Changes to a nanobody designed against bacterial holo-[acyl-carrier-protein] synthase

The target, holo-[acyl-carrier-protein] synthase, has the sequence: MLSRRTVGTGKVPKSKNMIIGIGIDIIDIDRVKRIADEYGDDMITRIFTEDEIEYCKSKANPEINFAGRFAAKEAFLKALGSGLRSGINWSDIEILRDEFGKPVLFLSGTAKKHTEKLRVVGAHLSISHTAEYAVAVVVLEGYQPPRKTQ

The binder, a nanobody, starts from the sequence: QVQLQESGGGLVQAGGSLRLSCAASEHIFRTNLMGWFRQAPGKEREFVAAIFRISGITYYADSVKGRFTISRDNAKRTQYLQMSSLKPEDTAVYYCAAGDTTEVDFDEGDFAYWGQGTQVTVSS

Backbone model:
Amino acid sequence: MLSRRTVGTGKVPKSKNMIIGIGIDIIDIDRVKRIADEYGDDMITRIFTEDEIEYCKSKANPEINFAGRFAAKEAFLKALGSGLRSGINWSDIEILRDEFGKPVLFLSGTAKKHTEKLRVVGAHLSISHTAEYAVAVVVLEGYQPPRKTQ
Amino acid sequence: QVQLQESGGGLVQAGGSLRLSCAASEHIFRTNLMGWFRQAPGKEREFVAAIFRISGITYYADSVKGRFTISRDNAKRTQYLQMSSLKPEDTAVYYCAAGDTTEVDFDEGDFAYWGQGTQVTVSS
Repeated sequence: MLSRRTVGTGKVPKSKNMIIGIGIDIIDIDRVKRIADEYGDDMITRIFTEDEIEYCKSKANPEINFAGRFAAKEAFLKALGSGLRSGINWSDIEILRDEFGKPVLFLSGTAKKHTEKLRVVGAHLSISHTAEYAVAVVVLEGYQPPRKTQ
Repeated sequence: QVQLQESGGGLVQAGGSLRLSCAASEHIFRTNLMGWFRQAPGKEREFVAAIFRISGITYYADSVKGRFTISRDNAKRTQYLQMSSLKPEDTAVYYCAAGDTTEVDFDEGDFAYWGQGTQVTVSS
């Protein structure tokens, strides 16, 4: 019986979002290269999804691309504040690129459940690198429940 | 160029089930919010369901809660609407939609991209 409909001719104020967290990570590309050489495919497949591996290995300098994605996963965990101890797997956090090359976060498993609990509705990612380092930043935003009005 | 393409509509008997699919281009699928709307003859288009990309948080119209489930398949760049326990009043054209809003009090105007619609007819 109760049908809630906003009445009025003007714009209804929308709920305000908040920054839930910000994370940044910088990684030495040579360190990523040494880890891949020492531990081989087993370690790579624990950290990266099949789509990420296929993309990175298709590039002239795979280690730069792997380092950027690893930095992005670390930045996400810092923004979330939970880390791997909360049951999040590295492969729960996937970085894909759109047709214009922009990196986009996709979540699965426990990582997705944590963002749901925190009411996350937006994730913003940027990745950059030099010849020696890759850096990533993640900003998570979540909604604030609307306050009751008189 | 078609950026959102619905499929899976058709005729189904009351109490039956049907799954709608919406294939999206890559840049549309990475938007923050995807959803479904429907329009029955002589009625205004109404919200059915929506899902946020990052967290998977879902919203449903009261009339479909417990019967409809929205989901995403990231590998296929497709969202789905699983409809169960269908009723004649679910008869409508169903539209896939997408938008970049992060606001949970979204309305129809927050969706910038729309499919052409697929007919669902529920007979008694």

The site lies mainly on target strands, including L105, F106, L107 and V121 to A123, along with N17, E141 and Y143. Beside them are a helix carrying K112, T115 and E116 and a loop carrying R119 and V120. The binder's CDR2 faces the strands and helix, CDR1 lies near target D98 and F106, and CDR3 reaches from Y143 to K14. Residues are numbered sequentially along each chain, not by an antibody scheme.

All structures and binding outcomes here are predictions, with no affinity measurements behind them. Each variant is made from, and compared with, the parent, meaning the best design so far.

The first variant changes R to V at position 53 in CDR2 and T to L at position 102 in CDR3. R53 hydrogen bonds to the target's L105 backbone and rests on its F106. T102 hydrogen bonds to target N17 and E141 and lies against V121. The pair is predicted to be very damaging, and no reliable pose emerges. Both new side chains are nonpolar, so lost hydrogen bonds may be responsible, but neither change can be blamed individually.

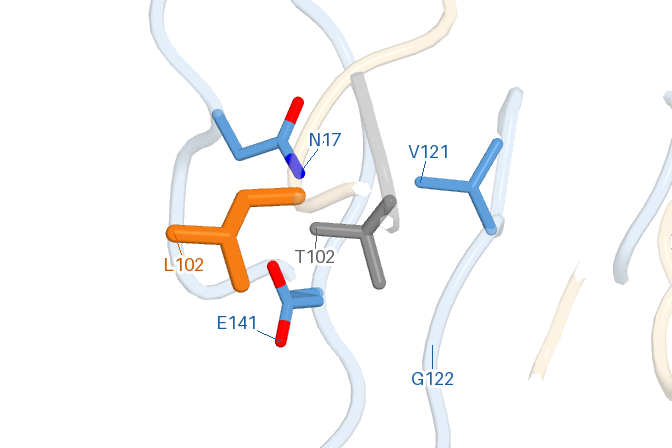
T to L at position 102, overlaid on the parent's pose, with the old side chain gray, the new one orange and target N17, V121, G122 and E141 blue. Dashes in these pictures mark polar contacts in a single prediction; the discussion ignores those that don't recur across predictions.

Next is V to P at position 104, where the CDR3 valine packs against target Y143. The modelled interaction gets much weaker, and the binder has no dependable placement. Proline is also nonpolar, but it restricts the backbone and lacks an amide hydrogen, so it may distort this stretch of the loop.

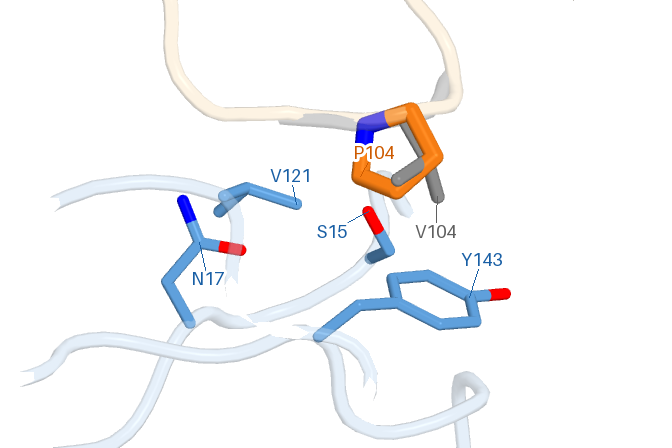
V to P at position 104, with target S15, N17, V121 and Y143.

In CDR2, I54 nestles among target L105, L107, V120, V121, G122 and A123. Changing I to G at position 54 is predicted to be severely damaging, leaving no credible complex. Glycine probably leaves this hydrophobic patch unfilled and loosens the loop as well.

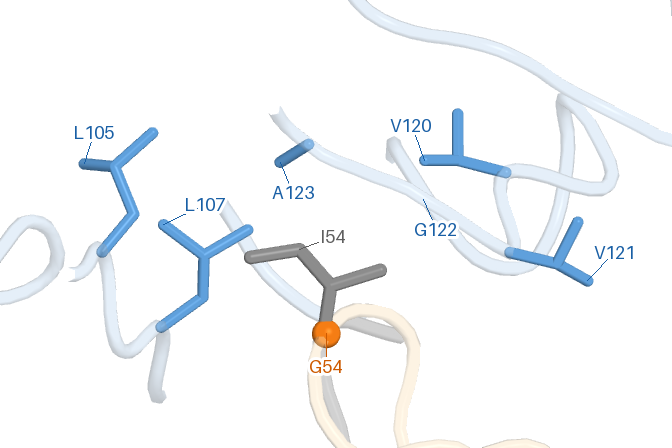
I to G at position 54, overlaid on the parent's pose, with target L105, L107 and V120 to A123.

Another variant puts I to L at position 54, on that same patch, together with H to G at position 27, where the CDR1 histidine only grazes target E99. The modelled interaction gets weaker. The binder shifts, and L54 keeps target L105, L107 and A123 but loses V120 to G122, while G27 still grazes E99. Leucine branches farther from the backbone than isoleucine, so the patch may select for shape as well as hydrophobicity, although the glycine could contribute.

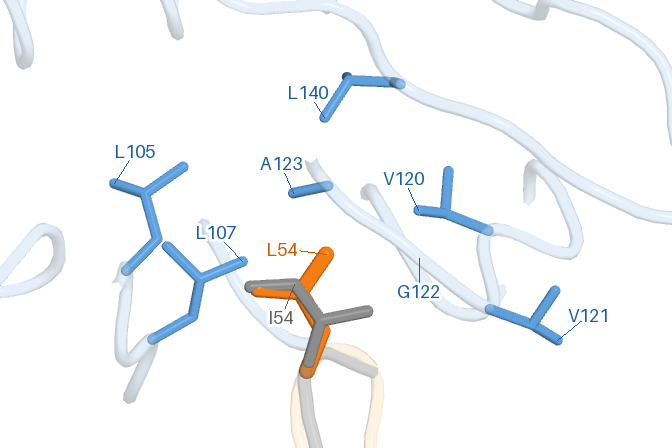
I to L at position 54, with target L105, L107, V120 to A123 and L140.

The neighbouring binder residue, S55, sits against T115 and E116 of the target helix and hydrogen bonds to the V120 backbone. With S to H at position 55, the modelled interaction gets far weaker and no pose can be trusted. A ring is probably too large for the space between helix and loop.

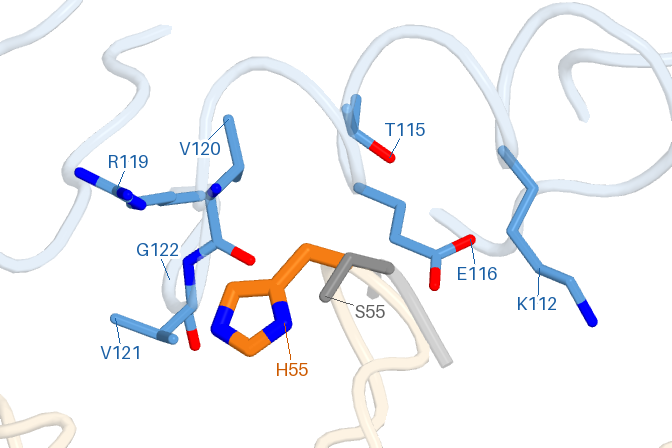
S to H at position 55, overlaid on the parent's pose, with target K112, T115, E116 and R119 to G122.

S to V at position 55 places a smaller residue than histidine where serine meets target T115, E116 and V120. This is predicted to be very damaging, again without a settled pose. Valine has no hydroxyl to offer the target backbone, and even its modest branching may crowd the helix.

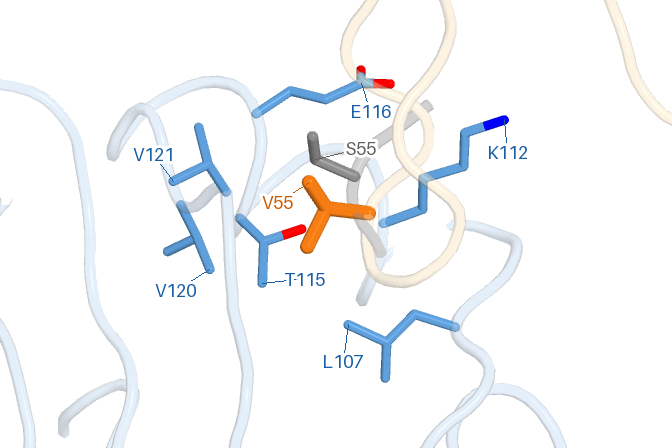
S to V at position 55, with target L107, K112, T115, E116, V120 and V121.

The next variant combines F to W at position 52 with D to H at position 105. F52 in CDR2 covers target V121, while D105 in CDR3 touches K14 and hydrogen bonds to the S15 backbone. Together they are predicted to be damaging. W52 stays on V121, and H105 adds hydrogen bonds to target P13 and S15. Elsewhere, binder H27 and R30 gain hydrogen bonds, but R30 loses its salt bridge to target D98 and T102 loses a hydrogen bond to N17. With gains and losses mixed, the contacts do not settle the cause.

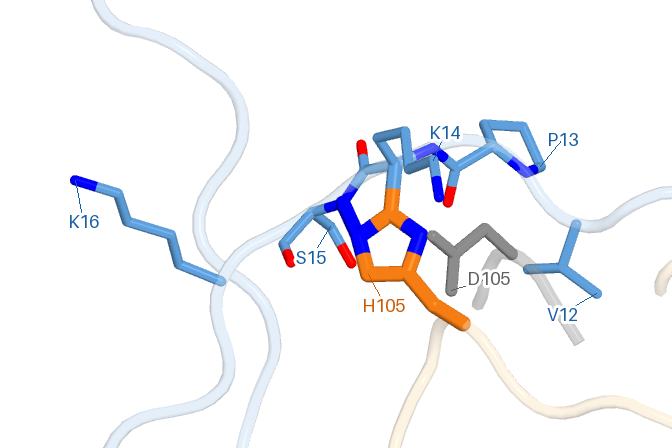
D to H at position 105, with target V12 to K16.

S to Y at position 55 comes with D to F at position 110. The serine lies between the target helix and V120, and the CDR3 aspartate only brushes target K14. The modelled interaction weakens sharply, and the complex cannot be placed with confidence. Crowding by tyrosine would fit the other results at position 55, though the effect of F110 is not separated out.

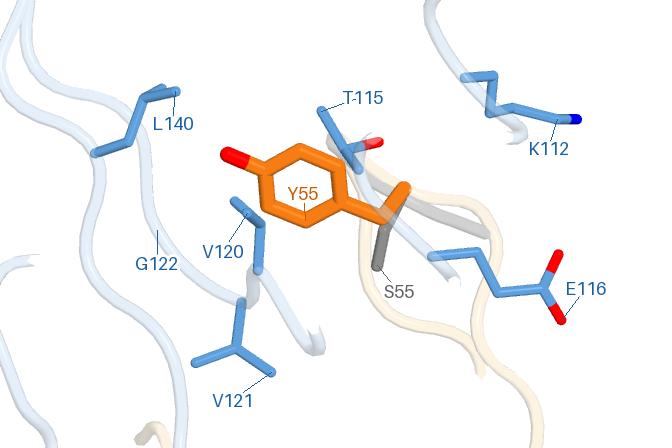
S to Y at position 55, overlaid on the parent's pose, with target K112, T115, E116, V120 to G122 and L140.

Changing F to T at position 52 removes the ring that lies on target V121. The modelled interaction gets weaker. T52 makes no lasting contact and the binder moves. Its S55 gains a hydrogen bond to target T115, but its R30 comes away from target D98 and V104. Threonine seems too short to cover V121 and hold the loop in position.

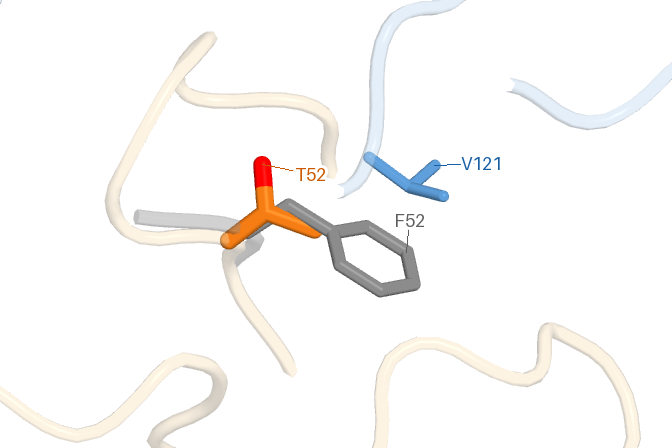
F to T at position 52, with target V121.

R to K at position 53 keeps the positive charge of the arginine that contacts the target's L105 backbone and F106. The change is predicted to be highly damaging, with no convincing pose. Charge alone evidently does not reproduce what arginine does here, perhaps because lysine lacks its flat, hydrogen-bonding end group.

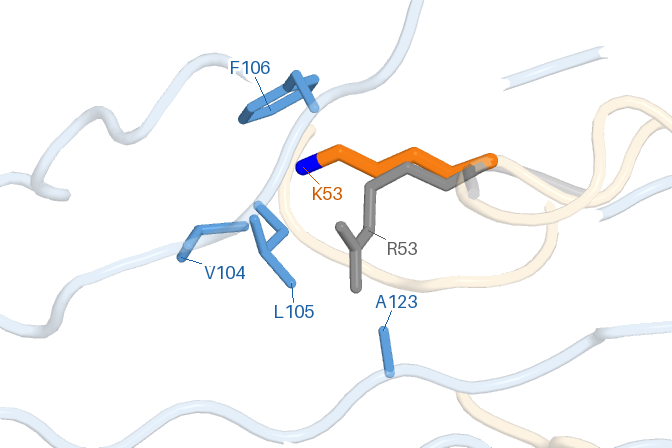
R to K at position 53, overlaid on the parent's pose, with target V104, L105, F106 and A123.

With R to Y at position 53, an aromatic ring replaces the arginine beside target L105 and F106. Here the modelled interaction is much weaker, and the binding geometry is left unresolved. Tyrosine could in principle stack on F106, but its rigid bulk may not suit this edge of the strand.

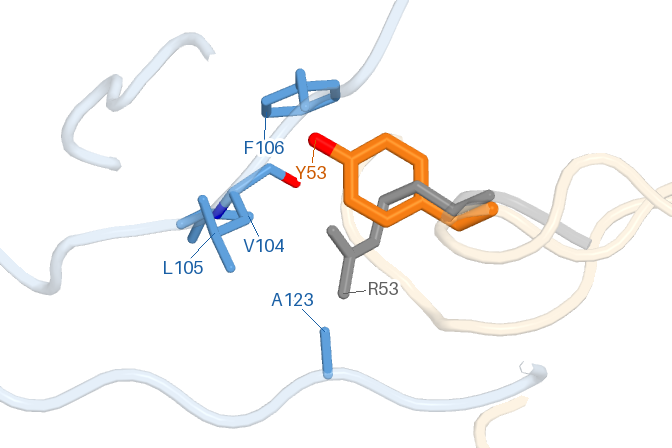
R to Y at position 53, overlaid on the parent's pose, with target V104, L105, F106 and A123.

In CDR3, D to W at position 105 replaces the aspartate that meets target K14 and the S15 backbone. A strongly damaging effect is predicted, and no reliable complex forms. The large indole may be hard to accommodate beside this polar stretch of the target.

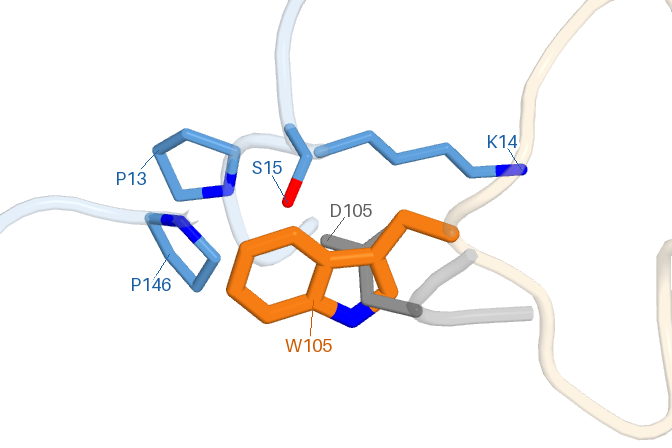
D to W at position 105, overlaid on the parent's pose, with target P13, K14, S15 and P146.

D to N at position 110 removes a negative charge from a CDR3 residue in only glancing contact with target K14. The change is predicted to be advantageous, and this variant becomes the parent. N110 has no steady target contact, but the pose shifts. Binder R30 gives up its salt bridge to target D98 and its closeness to the like-charged K102, instead packing on target L96 and F106 and hydrogen bonding to the R97 backbone. The benefit is probably indirect, though R30 rearranges similarly in the weaker W52 and H105 variant, so that movement is not a full explanation.

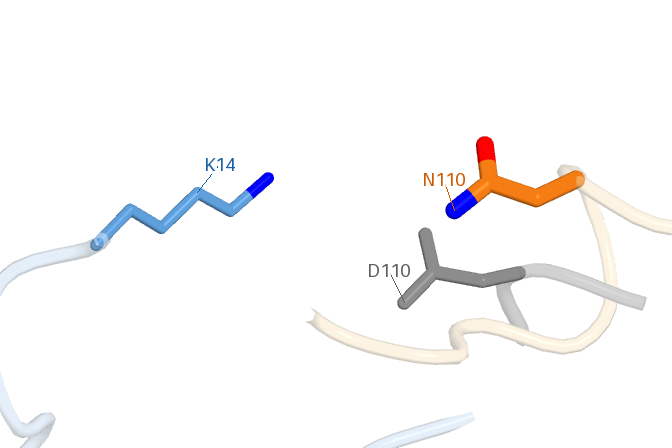
D to N at position 110, with target K14.

On the new parent, F to N at position 52 puts a small amide in place of the ring over target V121. The modelled interaction gets far weaker, with no trustworthy pose. As with threonine, a short polar side chain appears to be poor cover for the valine.

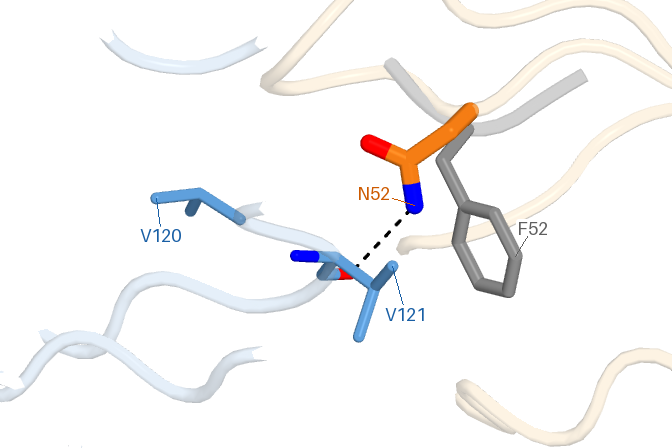
F to N at position 52, with target V120 and V121.

Two CDR3 changes follow, E to L at position 103 and F to G at position 106. E103 now just skims target N17, and the binder's F106 has no steady target contact. The combination is predicted to be damaging. L103 still skims N17 and G106 grazes target V12, while a shift in pose brings binder F47 onto V12 and I57 onto target Y143. These contacts do not explain the loss; the phenylalanine may have been supporting the loop's shape.

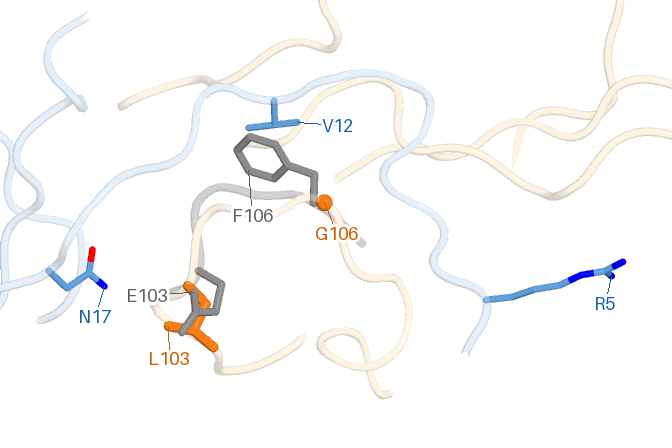
E to L at position 103 and F to G at position 106, with target R5, V12 and N17.

In CDR1, F to Y at position 29 is paired with N to F at position 32. F29 lightly touches target F106, and N32 hydrogen bonds to the target's V121 backbone. The modelled interaction becomes much weaker, and no pose is well defined. Phenylalanine cannot make the side-chain hydrogen bonds of asparagine and adds bulk near the strand, a plausible cause, although Y29 may share in it.

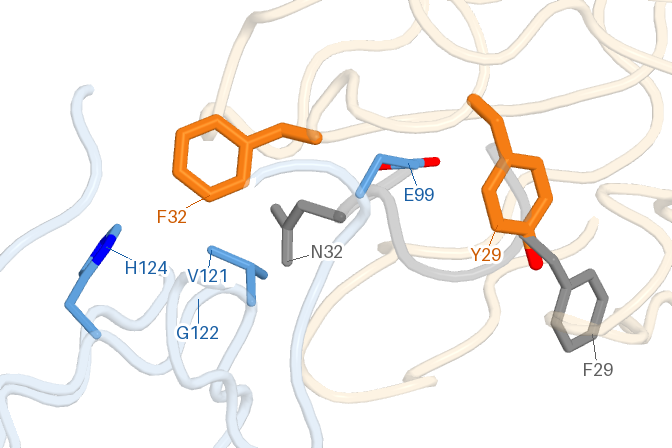
N to F at position 32 and F to Y at position 29, with target E99, V121, G122 and H124.

A further variant reverses two charges, with R to E at position 53 and E to R at position 103. R53 contacts the target's L105 backbone and F106, while E103 hardly reaches N17. The modelled interaction gets stronger, and both changes pass into the parent. E53 loses the L105 hydrogen bond but stays on F106, and it forms a salt bridge and a backbone hydrogen bond with target K112. R103 has no steady contact. Pairing with K112 is the likeliest benefit, and valine, lysine and tyrosine offered no such charge to make up for the lost arginine. However, those variants had a different parent, and E53 is not tested alone.

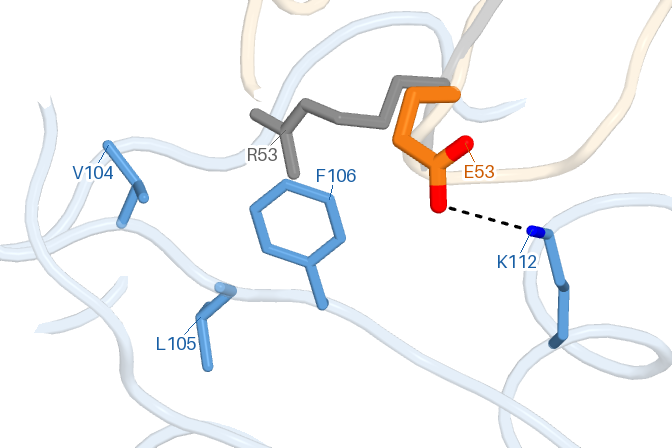
R to E at position 53, with target V104, L105, F106 and K112.

H to T at position 27 is then combined with S to N at position 55. In this parent H27 rests against target E99, and S55 fits against T115, E116 and V120 while hydrogen bonding to the V120 backbone. The pair is predicted to be very damaging, and no confident placement results. Asparagine can hydrogen bond but is larger than serine, which fits the idea of a cramped space, though losing H27 may also matter.

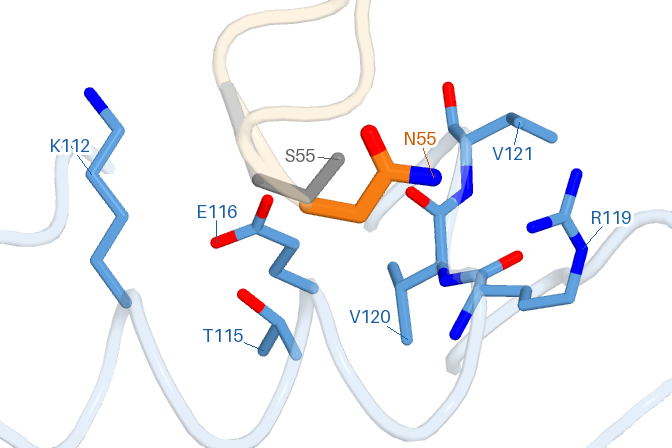
S to N at position 55, overlaid on the parent's pose, with target K112, T115, E116 and R119 to V121.

The best design carries D to N at position 110, R to E at position 53 and E to R at position 103. Its modelled interaction is much stronger than that of the starting design, and its interface is predicted with confidence.

Its sequence is: QVQLQESGGGLVQAGGSLRLSCAASEHIFRTNLMGWFRQAPGKEREFVAAIFEISGITYYADSVKGRFTISRDNAKRTQYLQMSSLKPEDTAVYYCAAGDTTRVDFDEGNFAYWGQGTQVTVSS

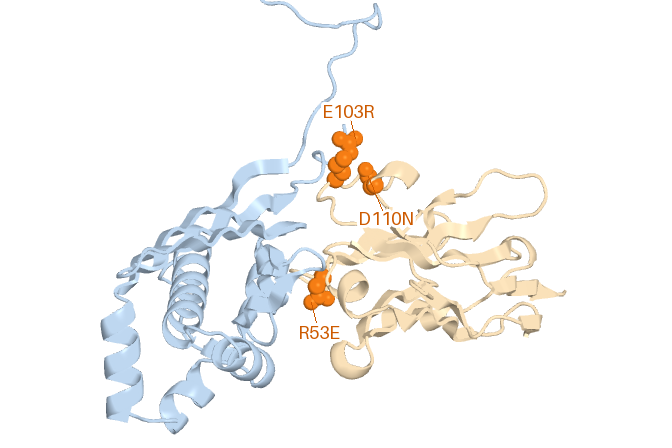
The final complex, with the target pale blue, the binder pale orange and the side chains that differ from the start as orange spheres.

The predictions favor a binder centred on CDR2. They prefer isoleucine at position 54 on the target's hydrophobic patch from L105 and L107 to A123, phenylalanine at 52 over V121, and a small serine at 55 between the helix and the V120 backbone. At 53 they favor glutamate reaching target K112, at least alongside R103 and N110.

Around this core, the favored design keeps binder R30 against target L96, R97 and F106, N32 at the V121 backbone, I57 and Y59 at R119, T102 at N17 and E141, and V104 on Y143. Of these, only V104 is changed on its own. Away from the direct contacts, neutral asparagine is preferred to aspartate at 110. The predictions argue against anything larger than serine at 55, glycine at 54, short polar residues at 52, lysine or tyrosine at 53, proline at 104 and tryptophan at 105.